Side-chain preferences of a minibinder against a TlpA family reductase

The target was a TlpA family protein disulfide reductase from Saccharicrinis aurantiacus. Its site was a largely helical surface that mixed hydrophobic side chains with lysines.

Target sequence: MKICFSIIFTVFFCVSMESQTIRDFSATSLDNNTVTFSSLKGEGLTVLDFWASWCKPCLKSMPYIEGIYTKYKDQGVSVVGVNTDGPRSQSKVKPIIKSLNIHYPIILDMNNNLMNDLNVLSLPTLLIVDKNNKVIYRHEGFVKGDEKRIEEELEKYL

Starting minibinder, 73 residues: EEYEYYYKKIDLEEDPDNKEYIAFFFDKNGDLAFYAFYEEKTDIYEYIYMKDGEFVGAVKSKEFPKNTKEIPN

Co-folded model of the target and the binder:
């Protein structure tokens, strides 16, 4: 009797593990338009970069994320910046994007609902999402050289 | 009158005891040449240098670049 309970309990715990799948959502773009994740995602891979205007490592990484966008946009990869500034710092977002010469779309997560739903606990965080909306890679923080690792991960799934 | 760089400042935080800003430096063509983080607590600029859209280096310095003019955001 004890062995049967132990086996059943173990099997139940193993089956309860889930991969993160992103359900479609609506967001406000930096240009104040309503967009959906399905309208922003790539045919193959989508990169989500979570950032804020007050996040120095984010502002250091974004030129590299722009480089990734430029390099891979014709290979089925989309890039979307997810800005997490609250209302007090929101006015800083557009000038920063312009000054860094960022061309990939930016969506606003002013209430941090998307950040929380995707278990983004720190900034910057970069997610790679496959065509089935599964999060297949998560990169927390940024130091010089991380862009090579991110590119290597993209190359695995092109 | 002609300057080597034109720059914009954006305040990054609201802590009155440690003001921080970012400054973006544009060449005469309007292209971003480099940008810098400033933190009042350390009184140090951290410069991020770009070439042809690529990162080439970072340097910490107490000095602000000469021959520059501030422009509005």

Each mutant was made from the best design so far, called the parent. All structures and outcomes were computed rather than measured, with effects judged by a score for the predicted interface.

The first mutant was Leu32→Ile + Glu46→Val. Loop residue Leu32 had rested on target Leu100, and Glu46, in strand 4, had formed a salt bridge with target Lys60. The mutant was far inferior by the score. Ile32 only grazed target Ser99 and Val46 had no stable partner, so either loss could have been responsible.

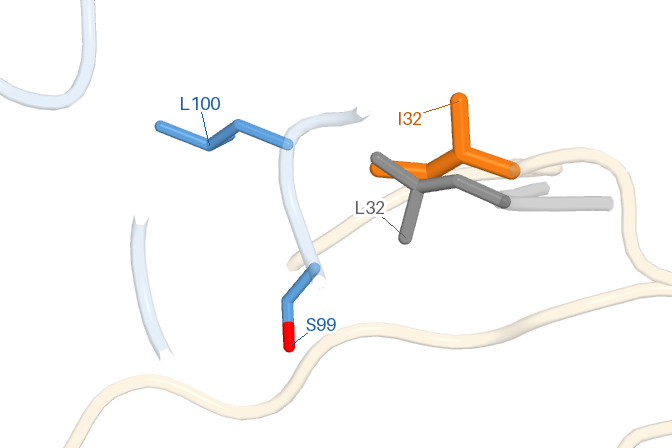
Leu32→Ile beside target Ser99 and Leu100, with the old side chain gray, the new one orange and target residues blue. These views use one predicted model apiece and draw its polar contacts as dashes; only those that persist from model to model count as bonds in the text.

Phe34→Met + Phe37→Leu altered strand 3, where Phe34 had made no lasting contact and Phe37 had covered target Lys56, Leu59 and Lys60. Superior by the score, this pair became the parent. Leu37 kept those partners, Met34 stayed uninvolved, and binder Glu46 gained packing against target Lys60. Neither edit could be credited alone.

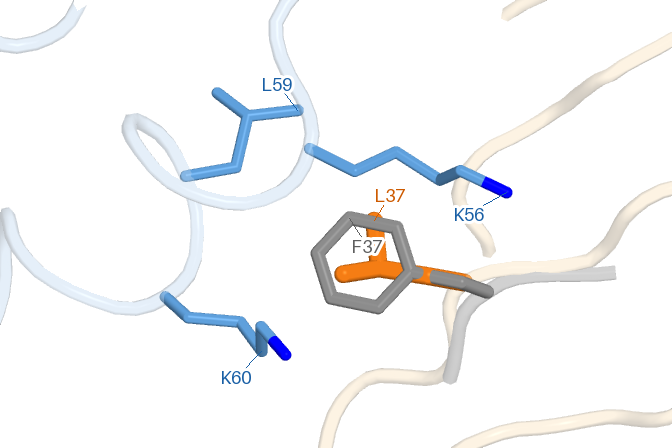
Phe37→Leu with target Lys56, Leu59 and Lys60.

In Ile10→Met + Ile22→Thr, the strand 1 isoleucine had touched target Lys92 and Pro95, and the strand 2 isoleucine target Leu59. The score rated the result far inferior. Met10 added target Ile96, but Thr22 scarcely reached Leu59, and binder Glu39 lost its salt bridge to target Lys56. A small polar residue probably suited the leucine poorly.

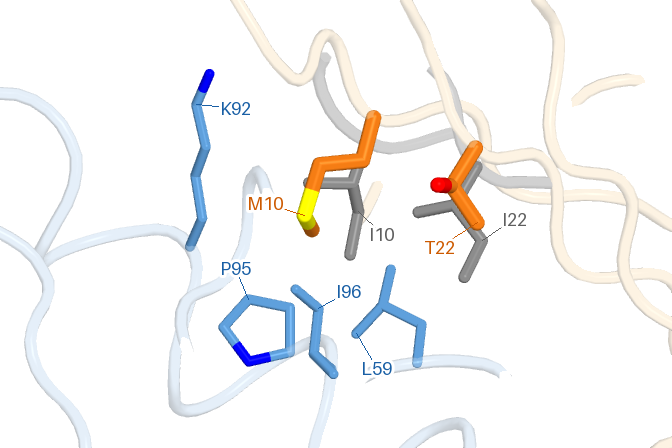
Ile10→Met + Ile22→Thr with target Leu59, Lys92, Pro95 and Ile96.

Asp11→Ile + Ile22→Leu + Glu39→Asp changed residues that had provided, respectively, a backbone hydrogen bond to target Lys92, packing on Leu59 and the bridge to Lys56. This mutant was far inferior to the parent. Those interactions all survived, and Leu22 also reached target Ile96, so the contacts did not explain the decline.

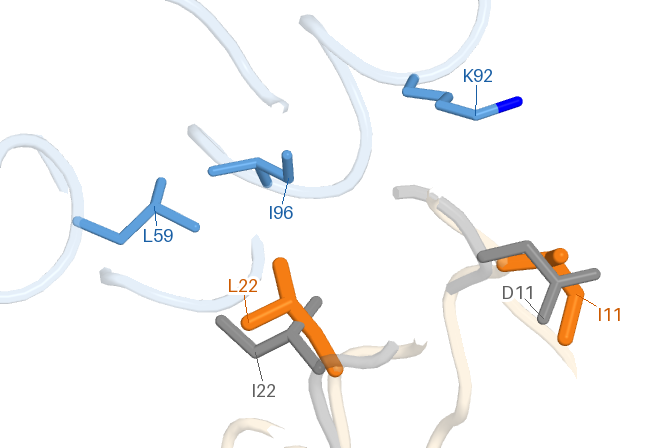
Ile22→Leu + Asp11→Ile with target Leu59, Lys92 and Ile96.

Next came Glu13→Leu + Phe24→Gln + Tyr35→Ser. Loop residue Glu13 had brushed target Trp54 and Lys92, while Phe24, in strand 2, had lain against target Ile96, Ser99 and Leu100. Tyr35, in strand 3, had hydrogen-bonded to the backbone of target Leu59 and packed against Leu59, Pro63 and Leu100. By the score, the mutant was far inferior. It could not be placed reliably on the target, plausibly because two rings covering hydrophobic surface had given way to smaller polar groups.

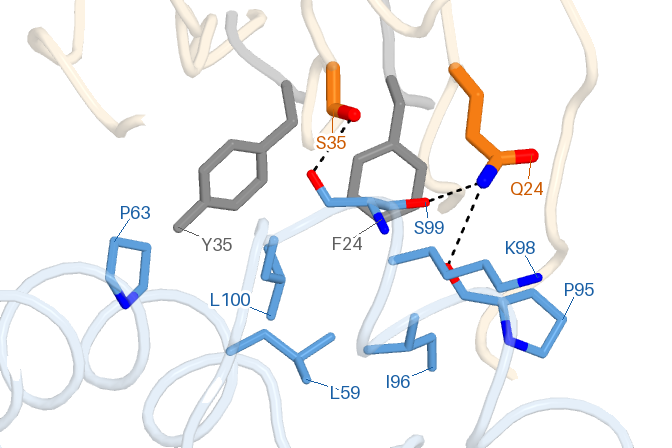
Phe24→Gln + Tyr35→Ser with target Leu59, Pro63, Ile96, Ser99 and Leu100.

Glu20→Leu + Phe26→Thr + Leu32→Val replaced a glutamate that had skimmed target Trp54 and Lys56, a strand 2 ring on target Ser99, and the leucine on target Leu100. It proved far inferior and gave no dependable binding arrangement. The shorter, β-branched residues at 26 and 32 may have fallen short of the helix.

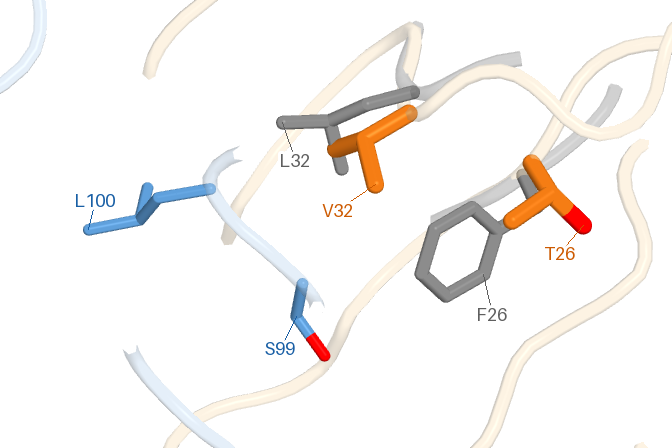
Leu32→Val + Phe26→Thr, overlaid on the parent's pose, with target Ser99 and Leu100.

Glu13→Asp + Glu39→Asp shortened two acids, the first lightly touching target Trp54 and Lys92, the second paired with target Lys56. The score was essentially unchanged, and the parent was kept. Asp13 still grazed Lys92 and Asp39 retained the bridge, suggesting that exact length mattered little here.

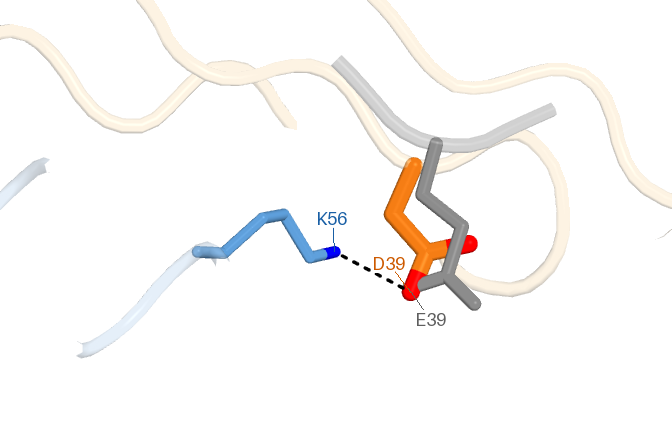
Glu39→Asp with target Lys56.

Glu13→Phe + Glu20→Arg replaced two acids that had only brushed the target around Trp54. The pair scored as far inferior. Phe13 packed against target Arg88 and Lys92, and Arg20 lay on Trp54 and hydrogen-bonded to its backbone, but binder Glu39 lost its bridge to target Lys56. Added positive charge may have been unwelcome beside these basic residues.

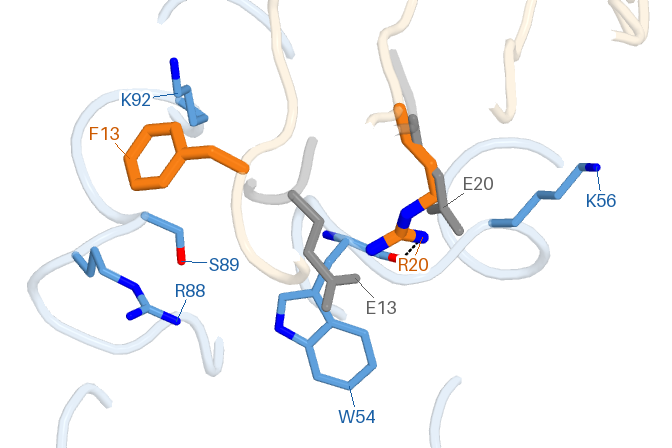
Glu13→Phe + Glu20→Arg with target Trp54, Lys56, Arg88 and Lys92.

In Leu37→Phe + Val59→Glu + Thr68→Val, only Leu37 had steadily touched the target, at Lys56, Leu59 and Lys60; the others lay in strands 5 and 6. The mutant was superior by the score and was carried forward. The restored Phe37 had the same partners, and Glu59 and Val68 had none. Binder Tyr35 lost packing on target Pro63, as did Glu46 on target Lys60, leaving the gain unexplained by contacts.

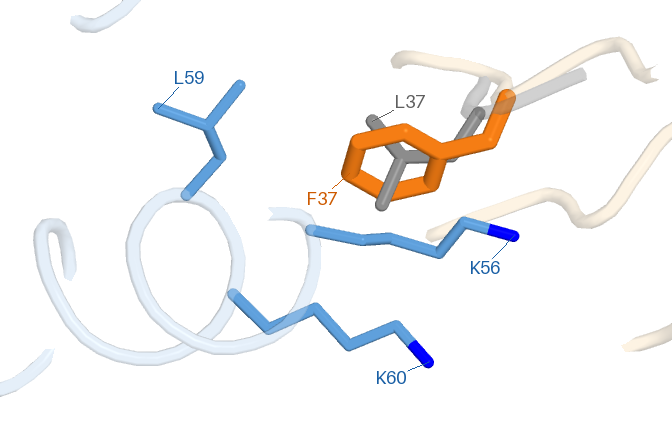
Leu37→Phe with target Lys56, Leu59 and Lys60.

Glu13→Tyr + Leu32→Phe + Phe37→Leu followed. Glu13 now had no steady partner, Leu32 met target Leu100, and Phe37 covered target Lys56, Leu59 and Lys60. The combination was far inferior by the score. Contacts at the edited positions were unchanged, but binder Phe26 left target Ser99 while Tyr35 regained target Pro63. Since Leu37 had been tolerated earlier, crowding by Phe32 was one possible cause.

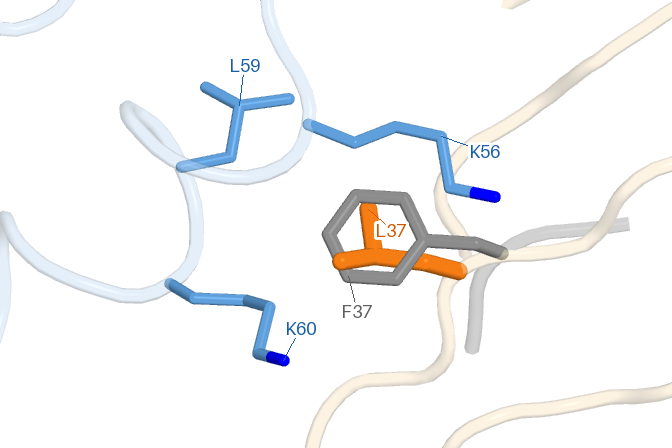
Phe37→Leu beside target Lys56, Leu59 and Lys60.

Tyr35→Phe + Met50→Ile removed the hydroxyl bonded to the backbone of target Leu59 and changed the strand 4 residue lying on target Pro63. The score placed this mutant far below the parent. Phe35 packed against target Leu59 and Leu100, and Ile50 still met Pro63. The missing hydrogen bond was a likely cause, although it was not tested alone.

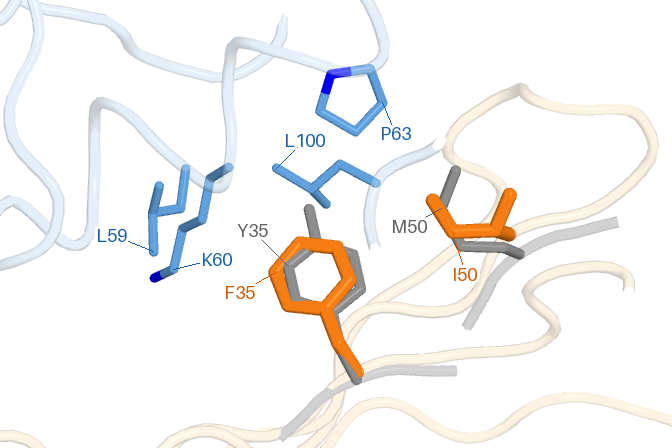
Tyr35→Phe + Met50→Ile with target Leu59, Lys60, Pro63 and Leu100.

In Ala23→Tyr + Phe55→Glu + Lys66→Glu, Phe55 of strand 5 had leaned on target Tyr64 and Lys144, whereas Ala23 in strand 2 and Lys66 in a loop had lacked stable contacts. This mutant was superior by the score and became the parent. Glu55 both packed against Tyr64 and hydrogen-bonded to it, binder Asn73 reached target Pro95, and Tyr23 and Glu66 remained unengaged. The new bond may have helped, as may greater negative charge opposite a lysine-rich site.

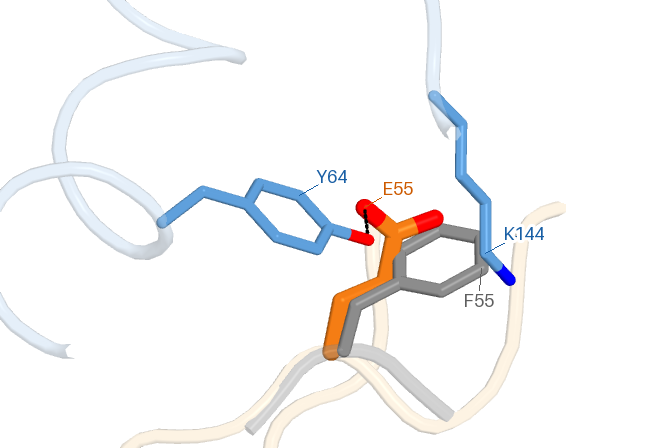
Phe55→Glu with target Tyr64 and Lys144.

Leu12→Arg + Met50→Ile + Glu55→Leu involved a loop leucine that had grazed target Ser53, Trp54 and Lys92, along with the partners of target Pro63 and Tyr64. It was inferior by the score. Arg12 packed against Trp54 and bonded to its backbone, but Ile50 lost contact, and Leu55 touched Pro63 and Tyr64 without a hydrogen bond. These losses apparently outweighed the additions.

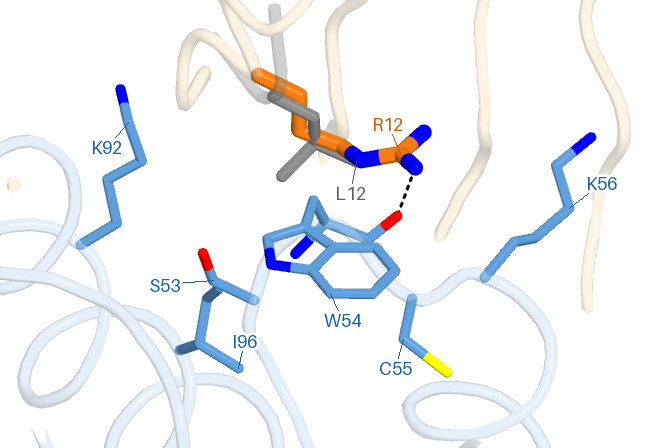
Leu12→Arg with target Ser53, Trp54 and Lys92.

Glu14→Met + Tyr35→Ile + Phe37→Glu replaced a loop residue lying on target Trp54 and both strand 3 rings around target Leu59. Far inferior by the score, the mutant had no credible docked position. Any attraction between Glu37 and the target's lysines presumably failed to make up for aromatic packing and the tyrosine's hydrogen bond.

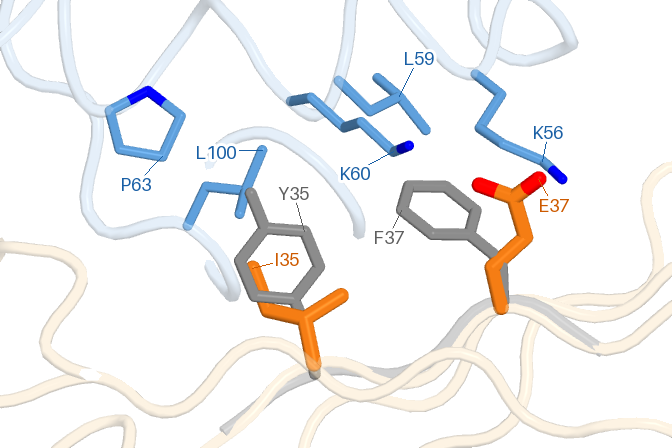
Phe37→Glu + Tyr35→Ile, overlaid on the parent's pose, with target Lys56, Leu59, Lys60, Pro63 and Leu100.

With Ile10→Ala + Leu32→Ile, the original residues had touched target Lys92 and Pro95, and target Leu100, respectively. The outcome was far inferior, and no complex was predicted with confidence. Alanine probably lacked reach, while isoleucine may have had the wrong shape for position 32.

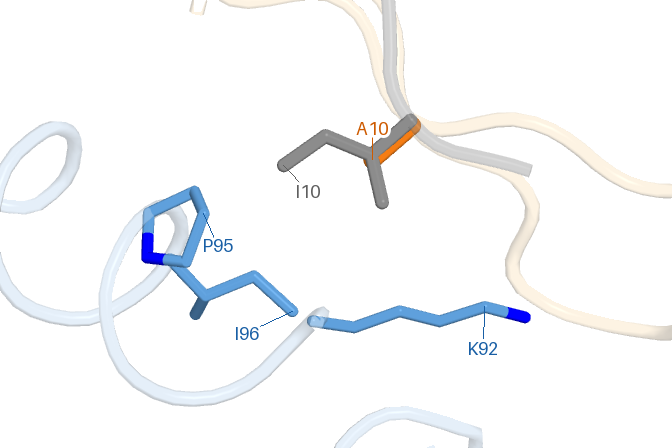
Ile10→Ala with target Lys92, Pro95 and Ile96.

Ile10→Val + Leu32→Met + Phe37→Tyr changed the same two contacts and the ring over target Lys56, Leu59 and Lys60. The score judged it far inferior. Val10 kept its partners and added target Ile96, but Met32 only skimmed target Ser99 and Leu100. Tyr37 exchanged Lys60 for target Trp54 and bonded to the backbone of target Ser53. Binder Asp11 and Tyr35 lost their hydrogen bonds, Leu12 gained one to target Lys92, and Glu14 approached the like-charged target Asp85, suggesting an unfavorable shift of the interface.

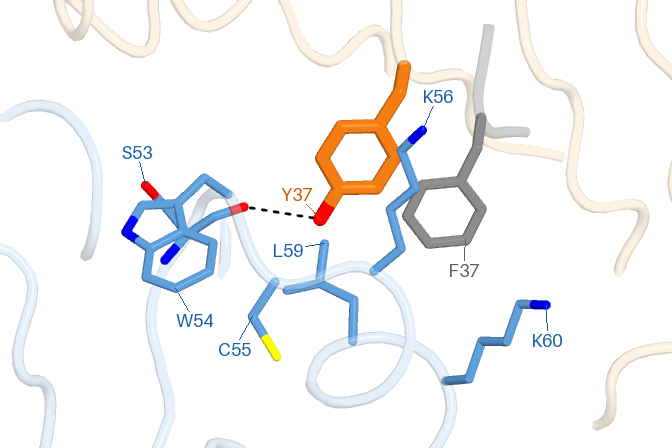
Phe37→Tyr with target Ser53, Trp54, Lys56, Leu59 and Lys60.

The best design was the twelfth mutant, which differed from the start by Ala23→Tyr + Phe34→Met + Phe55→Glu + Val59→Glu + Lys66→Glu + Thr68→Val. It was far superior to the start by the score, and its interface was predicted with confidence.

Final sequence: EEYEYYYKKIDLEEDPDNKEYIYFFFDKNGDLAMYAFYEEKTDIYEYIYMKDGEEVGAEKSKEFPENVKEIPN

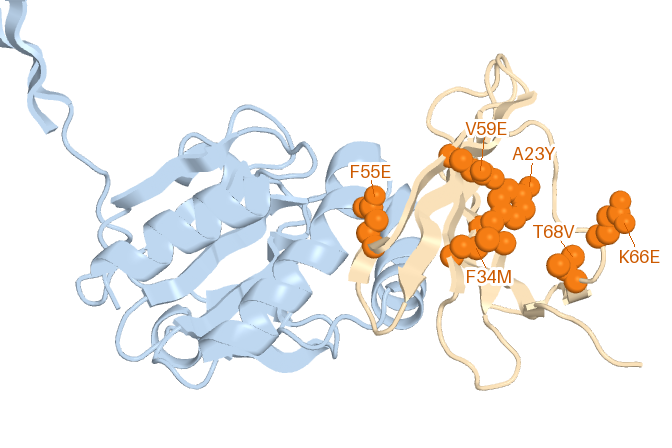
The final complex, with the target pale blue, the binder pale orange and side chains that differ from the start as orange spheres.

Overall, the predictions favored a hydrophobic binder face with acidic residues around it. Ile10, Phe24, Phe26 and Leu32 covered the target helix from Lys92 to Leu100. Around target Leu59 and Pro63, the preferred residues were tyrosine at 35, with its hydrogen bond, phenylalanine or leucine at 37, and methionine at 50. Glu46 paired with target Lys56 and Lys60, and Glu55 bonded to target Tyr64. Because edits always came in groups, these preferences remained inferences, and most retained edits lay outside the contact surface.

The predictions argued against small or polar replacements on the hydrophobic face, against removing acids or adding positive charge near the target's lysines, and against changing Leu32, since every mutant that did so was far inferior. Extra contacts near target Trp54 did not compensate when established interactions were lost.